# Tuning a helical minibinder against a bacterial glyoxalase-like domain

The target is a bacterial glyoxalase-like domain-containing protein, possibly just one domain of it. The site consists of two helical stretches and their neighboring loops, and the ligand is a 68-residue minibinder that meets it with two helices.

Target sequence: MKLNLLVIRTQEPELLKAQHELLGMNFEYHKHEKGPYHYACETNGFVFEIYPLTKSMTVADASLRLGFDVRNLPQTIEILKETNWKILSDIQKTPWGQTAVIQDLDGRKVELKDKIL

Starting binder: QSLAEGVELVVRAAASILLTAKAKGDNSPAVRAKALAAFPRLLRMVLEDDRRERRRERRTGRGRRRQQ

Computed backbone of the complex, before any changes:
């Protein structure tokens, strides 16, 4: 069993898409038949999608926590500091490497890990 | 390492700053100028990081300690 799809919903799809582009993601803007237009990013058989809220939703669900490997975490954090990303925890050393915690426009926490390849 | 990737992220940051200001309806010259002033500083940081990386590669990673 392999996770192959994650859908998140937001009041601000274009702004959230731009936040994820800053993490190195590339999106297509499209729709499926009767569904709403949304952004989709595919990497290595995993699809990450950003949808608008449904009619029954009044706020985005901020309980989801994501983690990303990034190259050059210090440079990335300095760039993100100027944007609508919130830096919750600056770079710290952990047993799993150097990490930071950022927060998106809906309040979701995102962990960034420095990946040296 | 990639100079091109770093520059692309700086361009994406500038676009994000402008998009965020537009969404807030905040078009004051001071706010826009402050938001855009970050671009040349971030670009310089990316260029300097690349220059340091190239100098370190020429020295094969040995010798003088990396300066940051």

The structures and binding effects here all come from computer prediction, so they are plausible guesses rather than measurements.

Binder helix 1 lies across target E14, L15, E21 and L22 and reaches the loops carrying N26, R71 and N84. Helix 2 follows target Q75, E78, I79 and E82. All mutations are in the binder, and each variant is made from the best design so far and compared with it.

## L9Y/R12M

Binder L9 rests on target L22. R12 lies along target E21 and hydrogen-bonds to N26 and the backbone of E21 and M25. In this variant, predicted recognition of the target is far poorer than in the starting design.

Y9 touches target L22 and G24, and S16 gains contact with target T83. M12 stays against E21 but cannot replace arginine's hydrogen bonds. That is a likely cost, though the bulkier tyrosine may contribute.

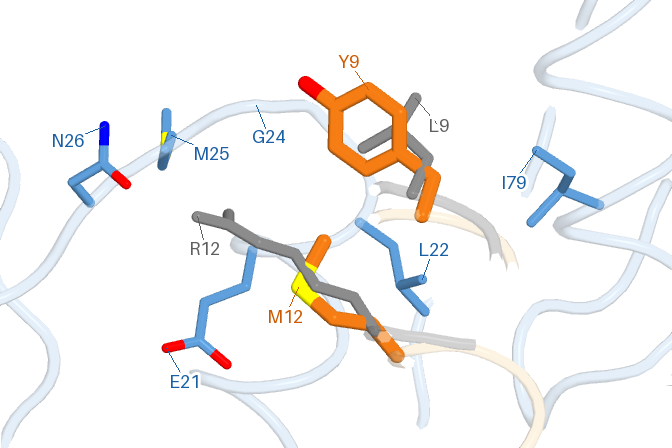
R12M and L9Y near target E21, L22, M25 and N26, with old side chains gray, new ones orange and target residues blue. Dashes in these pictures mark polar contacts in a single prediction; the description keeps to bonds found in a majority of the models.

## A38V/R64P

A38, in helix 2, sits against target E82, while R64 is in a loop with no lasting target contact. The pair likely favors complex formation, and both mutations are carried forward.

V38 still meets E82, and P64 stays off the target. Valine may cover the aliphatic part of the glutamate more fully, but its effect is not separated from the proline's here.

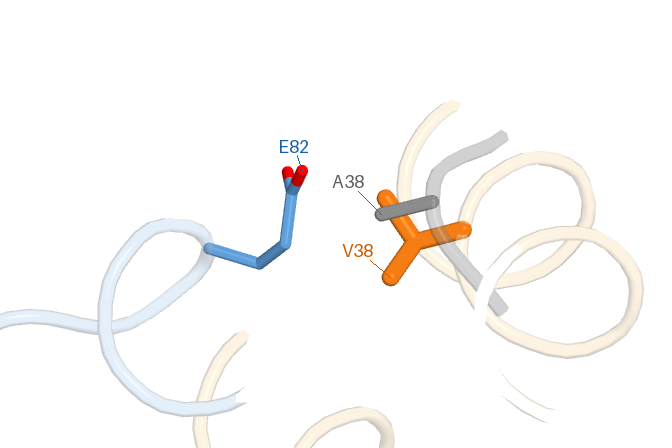
A38V beside target E82.

## L9K/A13N/R41N

L9 now contacts target L22 and I79, A13 grazes those and T83, and R41 forms a salt bridge with target E82. These mutations are predicted to render the binder far less potent.

No reliable binding mode emerges. Polar groups facing a hydrophobic patch are costly to desolvate, and asparagine cannot make the salt bridge; either could be responsible.

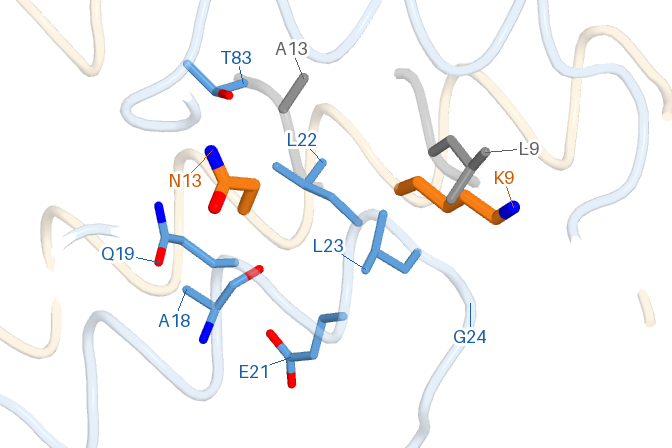
L9K and A13N among target residues including E21, L22 and T83.

## S16Y/I17N/V38R

S16 brushes target L22, T83 and N84, I17 just reaches target E82, and V38 leans on that same glutamate. Relative to the best design so far, the modelled interaction is about as strong, and the mutations are not kept.

Y16 spreads over target L15, A18, L22 and T83 and hydrogen-bonds to Q19 and N84. N17 bonds to the backbone of target E82, and R38 pairs with its side chain. However, binder T20, A23 and M45 lose their respective contacts with target N84, L15 and I79, so gains and losses seem to cancel.

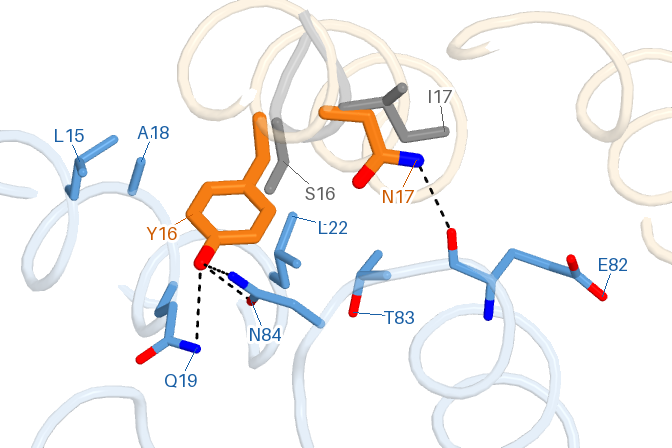
S16Y and I17N with target L15, Q19, L22, E82 and N84.

## S16A/T20V/P40L

S16 lightly contacts target L22, T83 and N84, T20 hydrogen-bonds to N84, and P40 sits in helix 2 without a steady target partner. With these mutations, the complex is expected to form more readily. All three are carried forward.

A16 only grazes L22, V20 trades the hydrogen bond for van der Waals contact with N84, and L40 stays clear of the target. The contacts do not explain the gain. Alanine and leucine suit a helix better than serine and proline, so a steadier binder is one possibility.

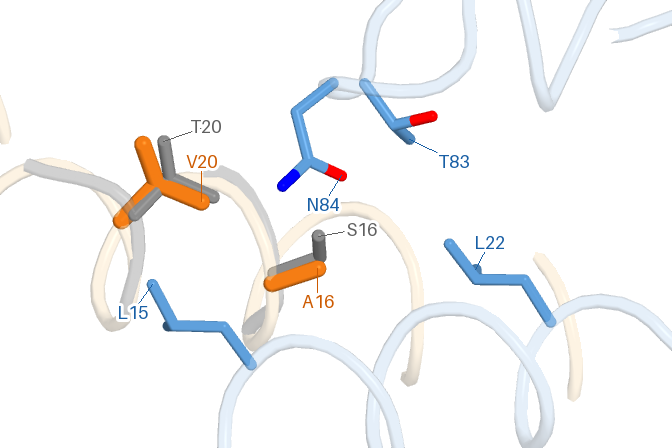
T20V and S16A near target L15, L22, T83 and N84.

## E5Y/L9F/V20L

E5 forms a salt bridge with target R71, L9 covers target L22, and V20 abuts target N84. Against the best design so far, this variant is predicted to bind much worse.

The binder shifts. Y5 and F9 both move to target G24, while L20 reaches target L15, A18 and Q19 as well as N84. The salt bridge goes, along with R12's bonds to the target backbone and V10's contact with target I79. The larger side chains probably displace helix 1.

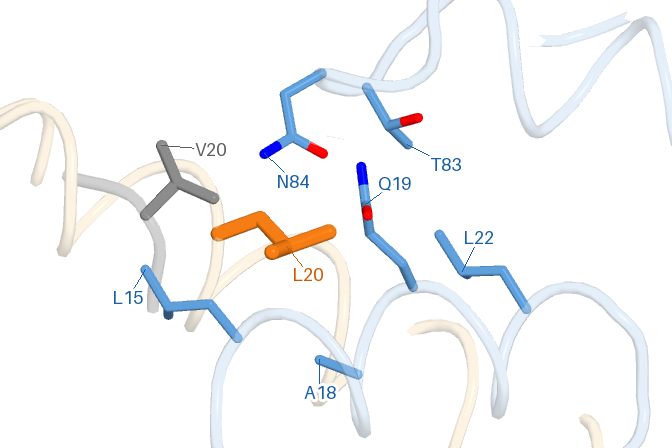
V20L with target L15, A18, Q19 and N84.

## I17A/L19V

I17 skims target E82, and L19 lies against target E14 and L15. Computed recognition of the target is far poorer in this variant.

A17 loses touch with the target, while V19 keeps both partners. L9 gains target T76 and I79, and R12 no longer lies along target E21. These modest changes hardly explain so large a drop, though valine's shorter reach and lower helix propensity may matter.

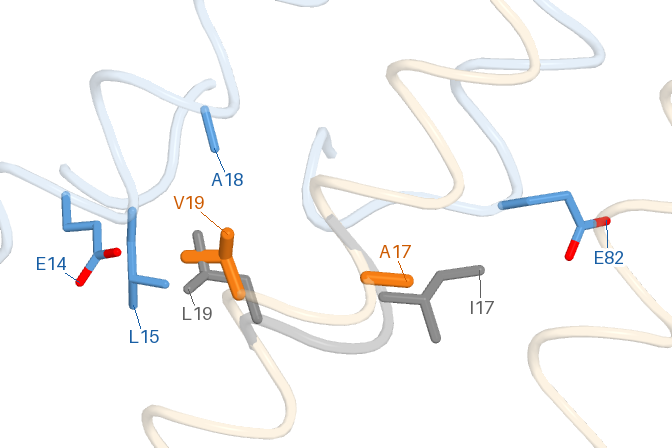
L19V and I17A with target E14, L15, A18 and E82.

## L42M/V46S/D49Y

In helix 2, L42 sits on target I79 and E82, V46 touches target Q75, and D49 hydrogen-bonds to Q75. This combination likely disfavors complex formation, and strongly so.

M42 contacts target E78 and I79, S46 takes over hydrogen bonding to Q75, and Y49 turns to target N72. Binder M45 also leaves Q75. The new hydrogen bond apparently does not repay the nonpolar packing lost around this glutamine.

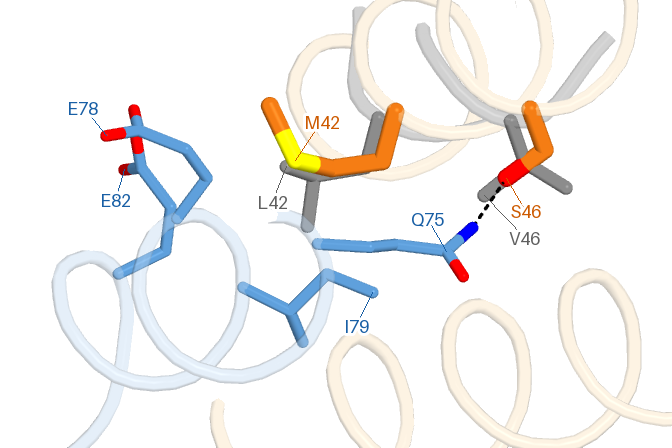
L42M and V46S along target Q75, E78, I79 and E82.

## A13R/L42M

A13 sits just within reach of target L22, I79 and T83, and L42 covers target I79 and E82. The pair renders the binder much less potent in the prediction.

The binder finds no dependable placement. M42 still allowed one in the preceding variant, which casts suspicion on R13: a long, charged side chain probably cannot fit this largely nonpolar space.

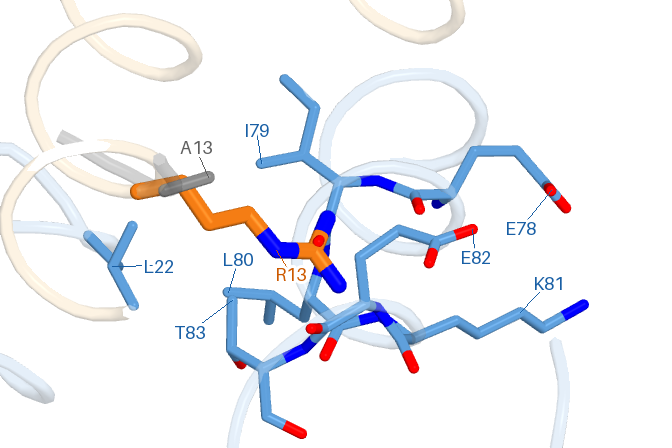
A13R laid onto the earlier design's pose, with target L22, I79 and T83.

## R41F/L42R

R41 pairs with target E82, and L42 contacts both E82 and I79. Relative to the best design so far, the predicted interaction is much weaker.

Again the docking is uncertain. Moving the arginine one position along rotates it around the helix, presumably putting charge against the target's I79 while leaving phenylalanine where the salt bridge was.

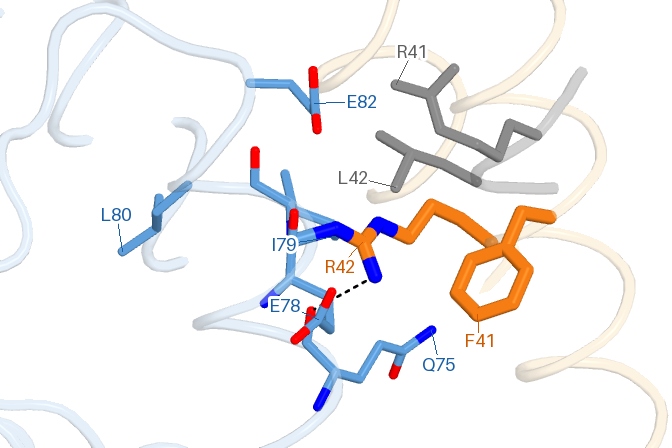
L42R and R41F near target E78, I79 and E82.

## R12I/R41K/M45N

R12 hydrogen-bonds to target E21, M25 and N26, R41 pairs with target E82, and M45 lies over target Q75 and E78. With these mutations, the complex is expected to form less readily.

I12 makes only nonpolar contact with target E21 and L22. K41 preserves the salt bridge, and N45 hydrogen-bonds to E78 but misses Q75. The decline is milder than with L9Y/R12M, suggesting that R12's hydrogen bonds help but are not essential for docking.

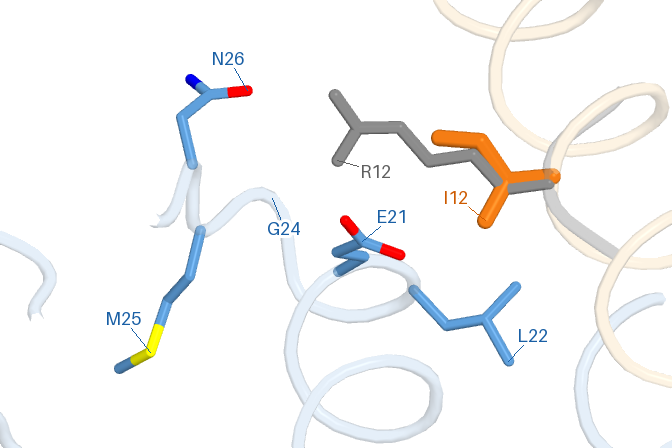
R12I with target E21, L22, M25 and N26.

## A16G/L42M/D49M

A16 brushes target L22, L42 rests on target I79 and E82, and D49 hydrogen-bonds to target Q75. This variant is computed to bind far worse than the best design so far.

G16 loses contact, M42 keeps leucine's partners, and M49 lies against target P74 and Q75 without the hydrogen bond. M45 again slips off Q75. Glycine may also loosen helix 1, so several causes are plausible.

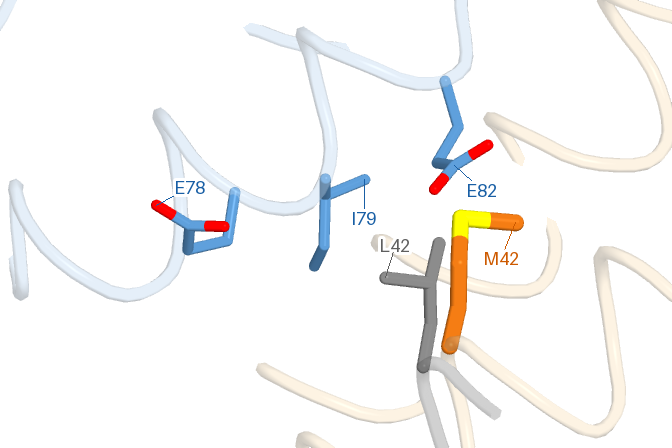
L42M beside target E78, I79 and E82.

## A16M/I17T/L42F

A16 and I17 make glancing contact with target L22 and E82, respectively, while L42 sits over target I79 and E82. Here, predicted recognition is far poorer.

M16 extends across target A18, Q19, L22, T83 and N84, F42 adds target E78, and T17 stays marginal. Meanwhile binder V10, A23 and V38 lift off target I79, L15 and E82. The added bulk may prop the surfaces apart. Since Y16 was tolerated in another combination, size at position 16 alone is an unlikely explanation.

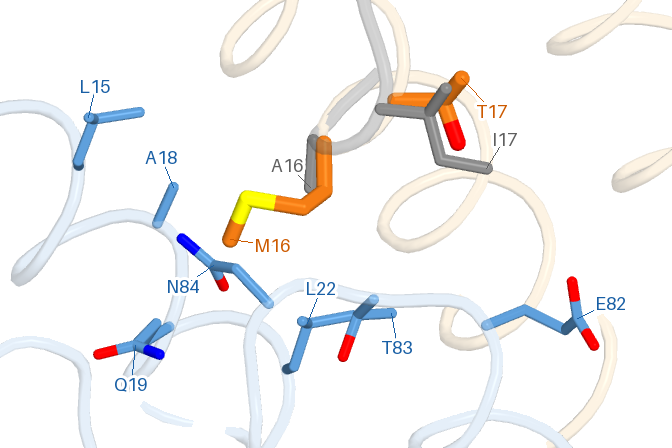
A16M and I17T with target A18, Q19, L22, E82, T83 and N84.

## V20A/P64R

V20 touches target N84, and P64 has no persistent target contact. The pair likely leaves complex formation about unchanged, and it is not kept.

A20 only grazes target L15 and N84, and R64 remains off the interface. Unless the effects cancel, neither valine nor proline matters much here, which points tentatively to V38 as the source of the A38V/R64P gain.

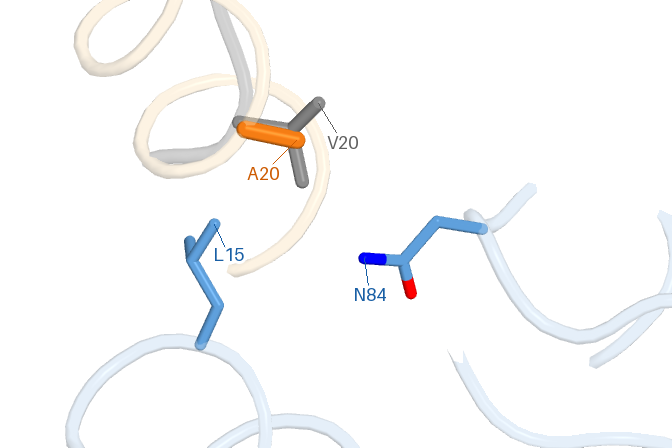
V20A near target L15 and N84.

## E5G/L9D/R41G

E5 and R41 form salt bridges with target R71 and E82, and L9 contacts target L22. These mutations are predicted to render the binder far less potent.

No credible complex results. The glycines remove both salt bridges and may weaken both helices, while aspartate puts charge against a hydrophobic patch. Their individual costs cannot be separated.

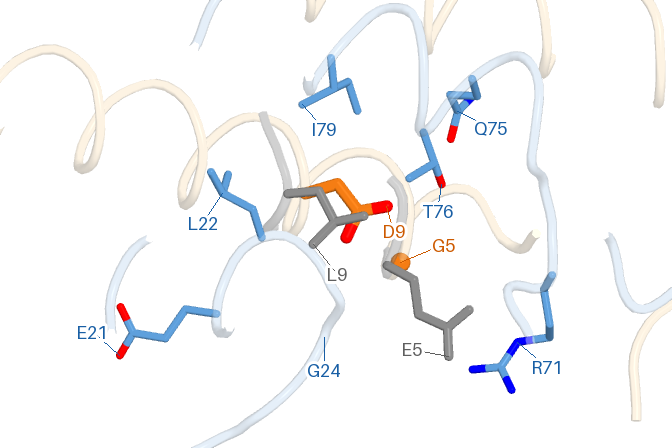
L9D and E5G laid onto the earlier design's pose, with target L22, R71 and I79.

## G6A/L19V/L42V

G6 lies close to target Q75 and I79, L19 contacts target E14 and L15, and L42 contacts target I79 and E82. Relative to the best design so far, the modelled interaction is much weaker.

A6 remains marginal, V19 loses L15, V42 loses E82, and binder V10 leaves I79. Valine seems too short to replace these leucines, although the added methyl at position 6 could also interfere.

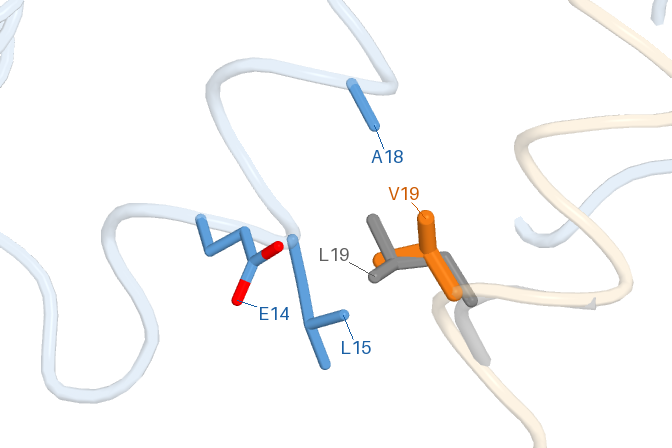
L19V with target E14, L15 and A18.

## The resulting design

The best design overall carries S16A/T20V/A38V/P40L/R64P. It is predicted to bind far better than the start, with a confidently modelled interface.

Final binder: QSLAEGVELVVRAAAAILLVAKAKGDNSPAVRAKALAVFLRLLRMVLEDDRRERRRERRTGRGPRRQQ

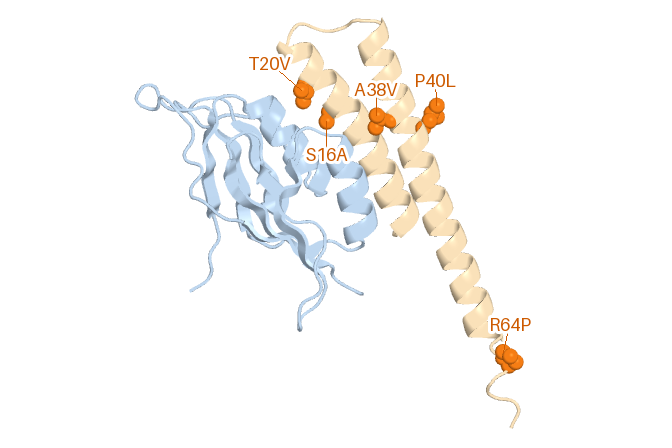
The whole final complex, with the target pale blue, the binder pale orange and side chains that differ from the start as orange spheres.

## What this target wants

The predictions favor a nonpolar center, with binder L9 on target L22 and binder V10 and L42 on target I79, extended by L19 and A23 on target L15. Every variant replacing L9, L19 or L42 fares much worse, though each also carries other mutations. Position 13 appears to need a small nonpolar residue.

Around this center, the predictions favor binder E5 opposite target R71, R12 bonded to the target's E21–N26 segment, and a positive charge at 41 for target E82. Binder M45, V46 and D49 supply packing and a hydrogen bond at target Q75, and valine at 38 suits the flank of E82. Alanine serves at 16, valine or alanine at 20, and leucine at 40 may help through the helix itself.

The predictions argue against charge in the nonpolar center, new glycines in the helices, and bulky residues that gain contacts while displacing existing ones.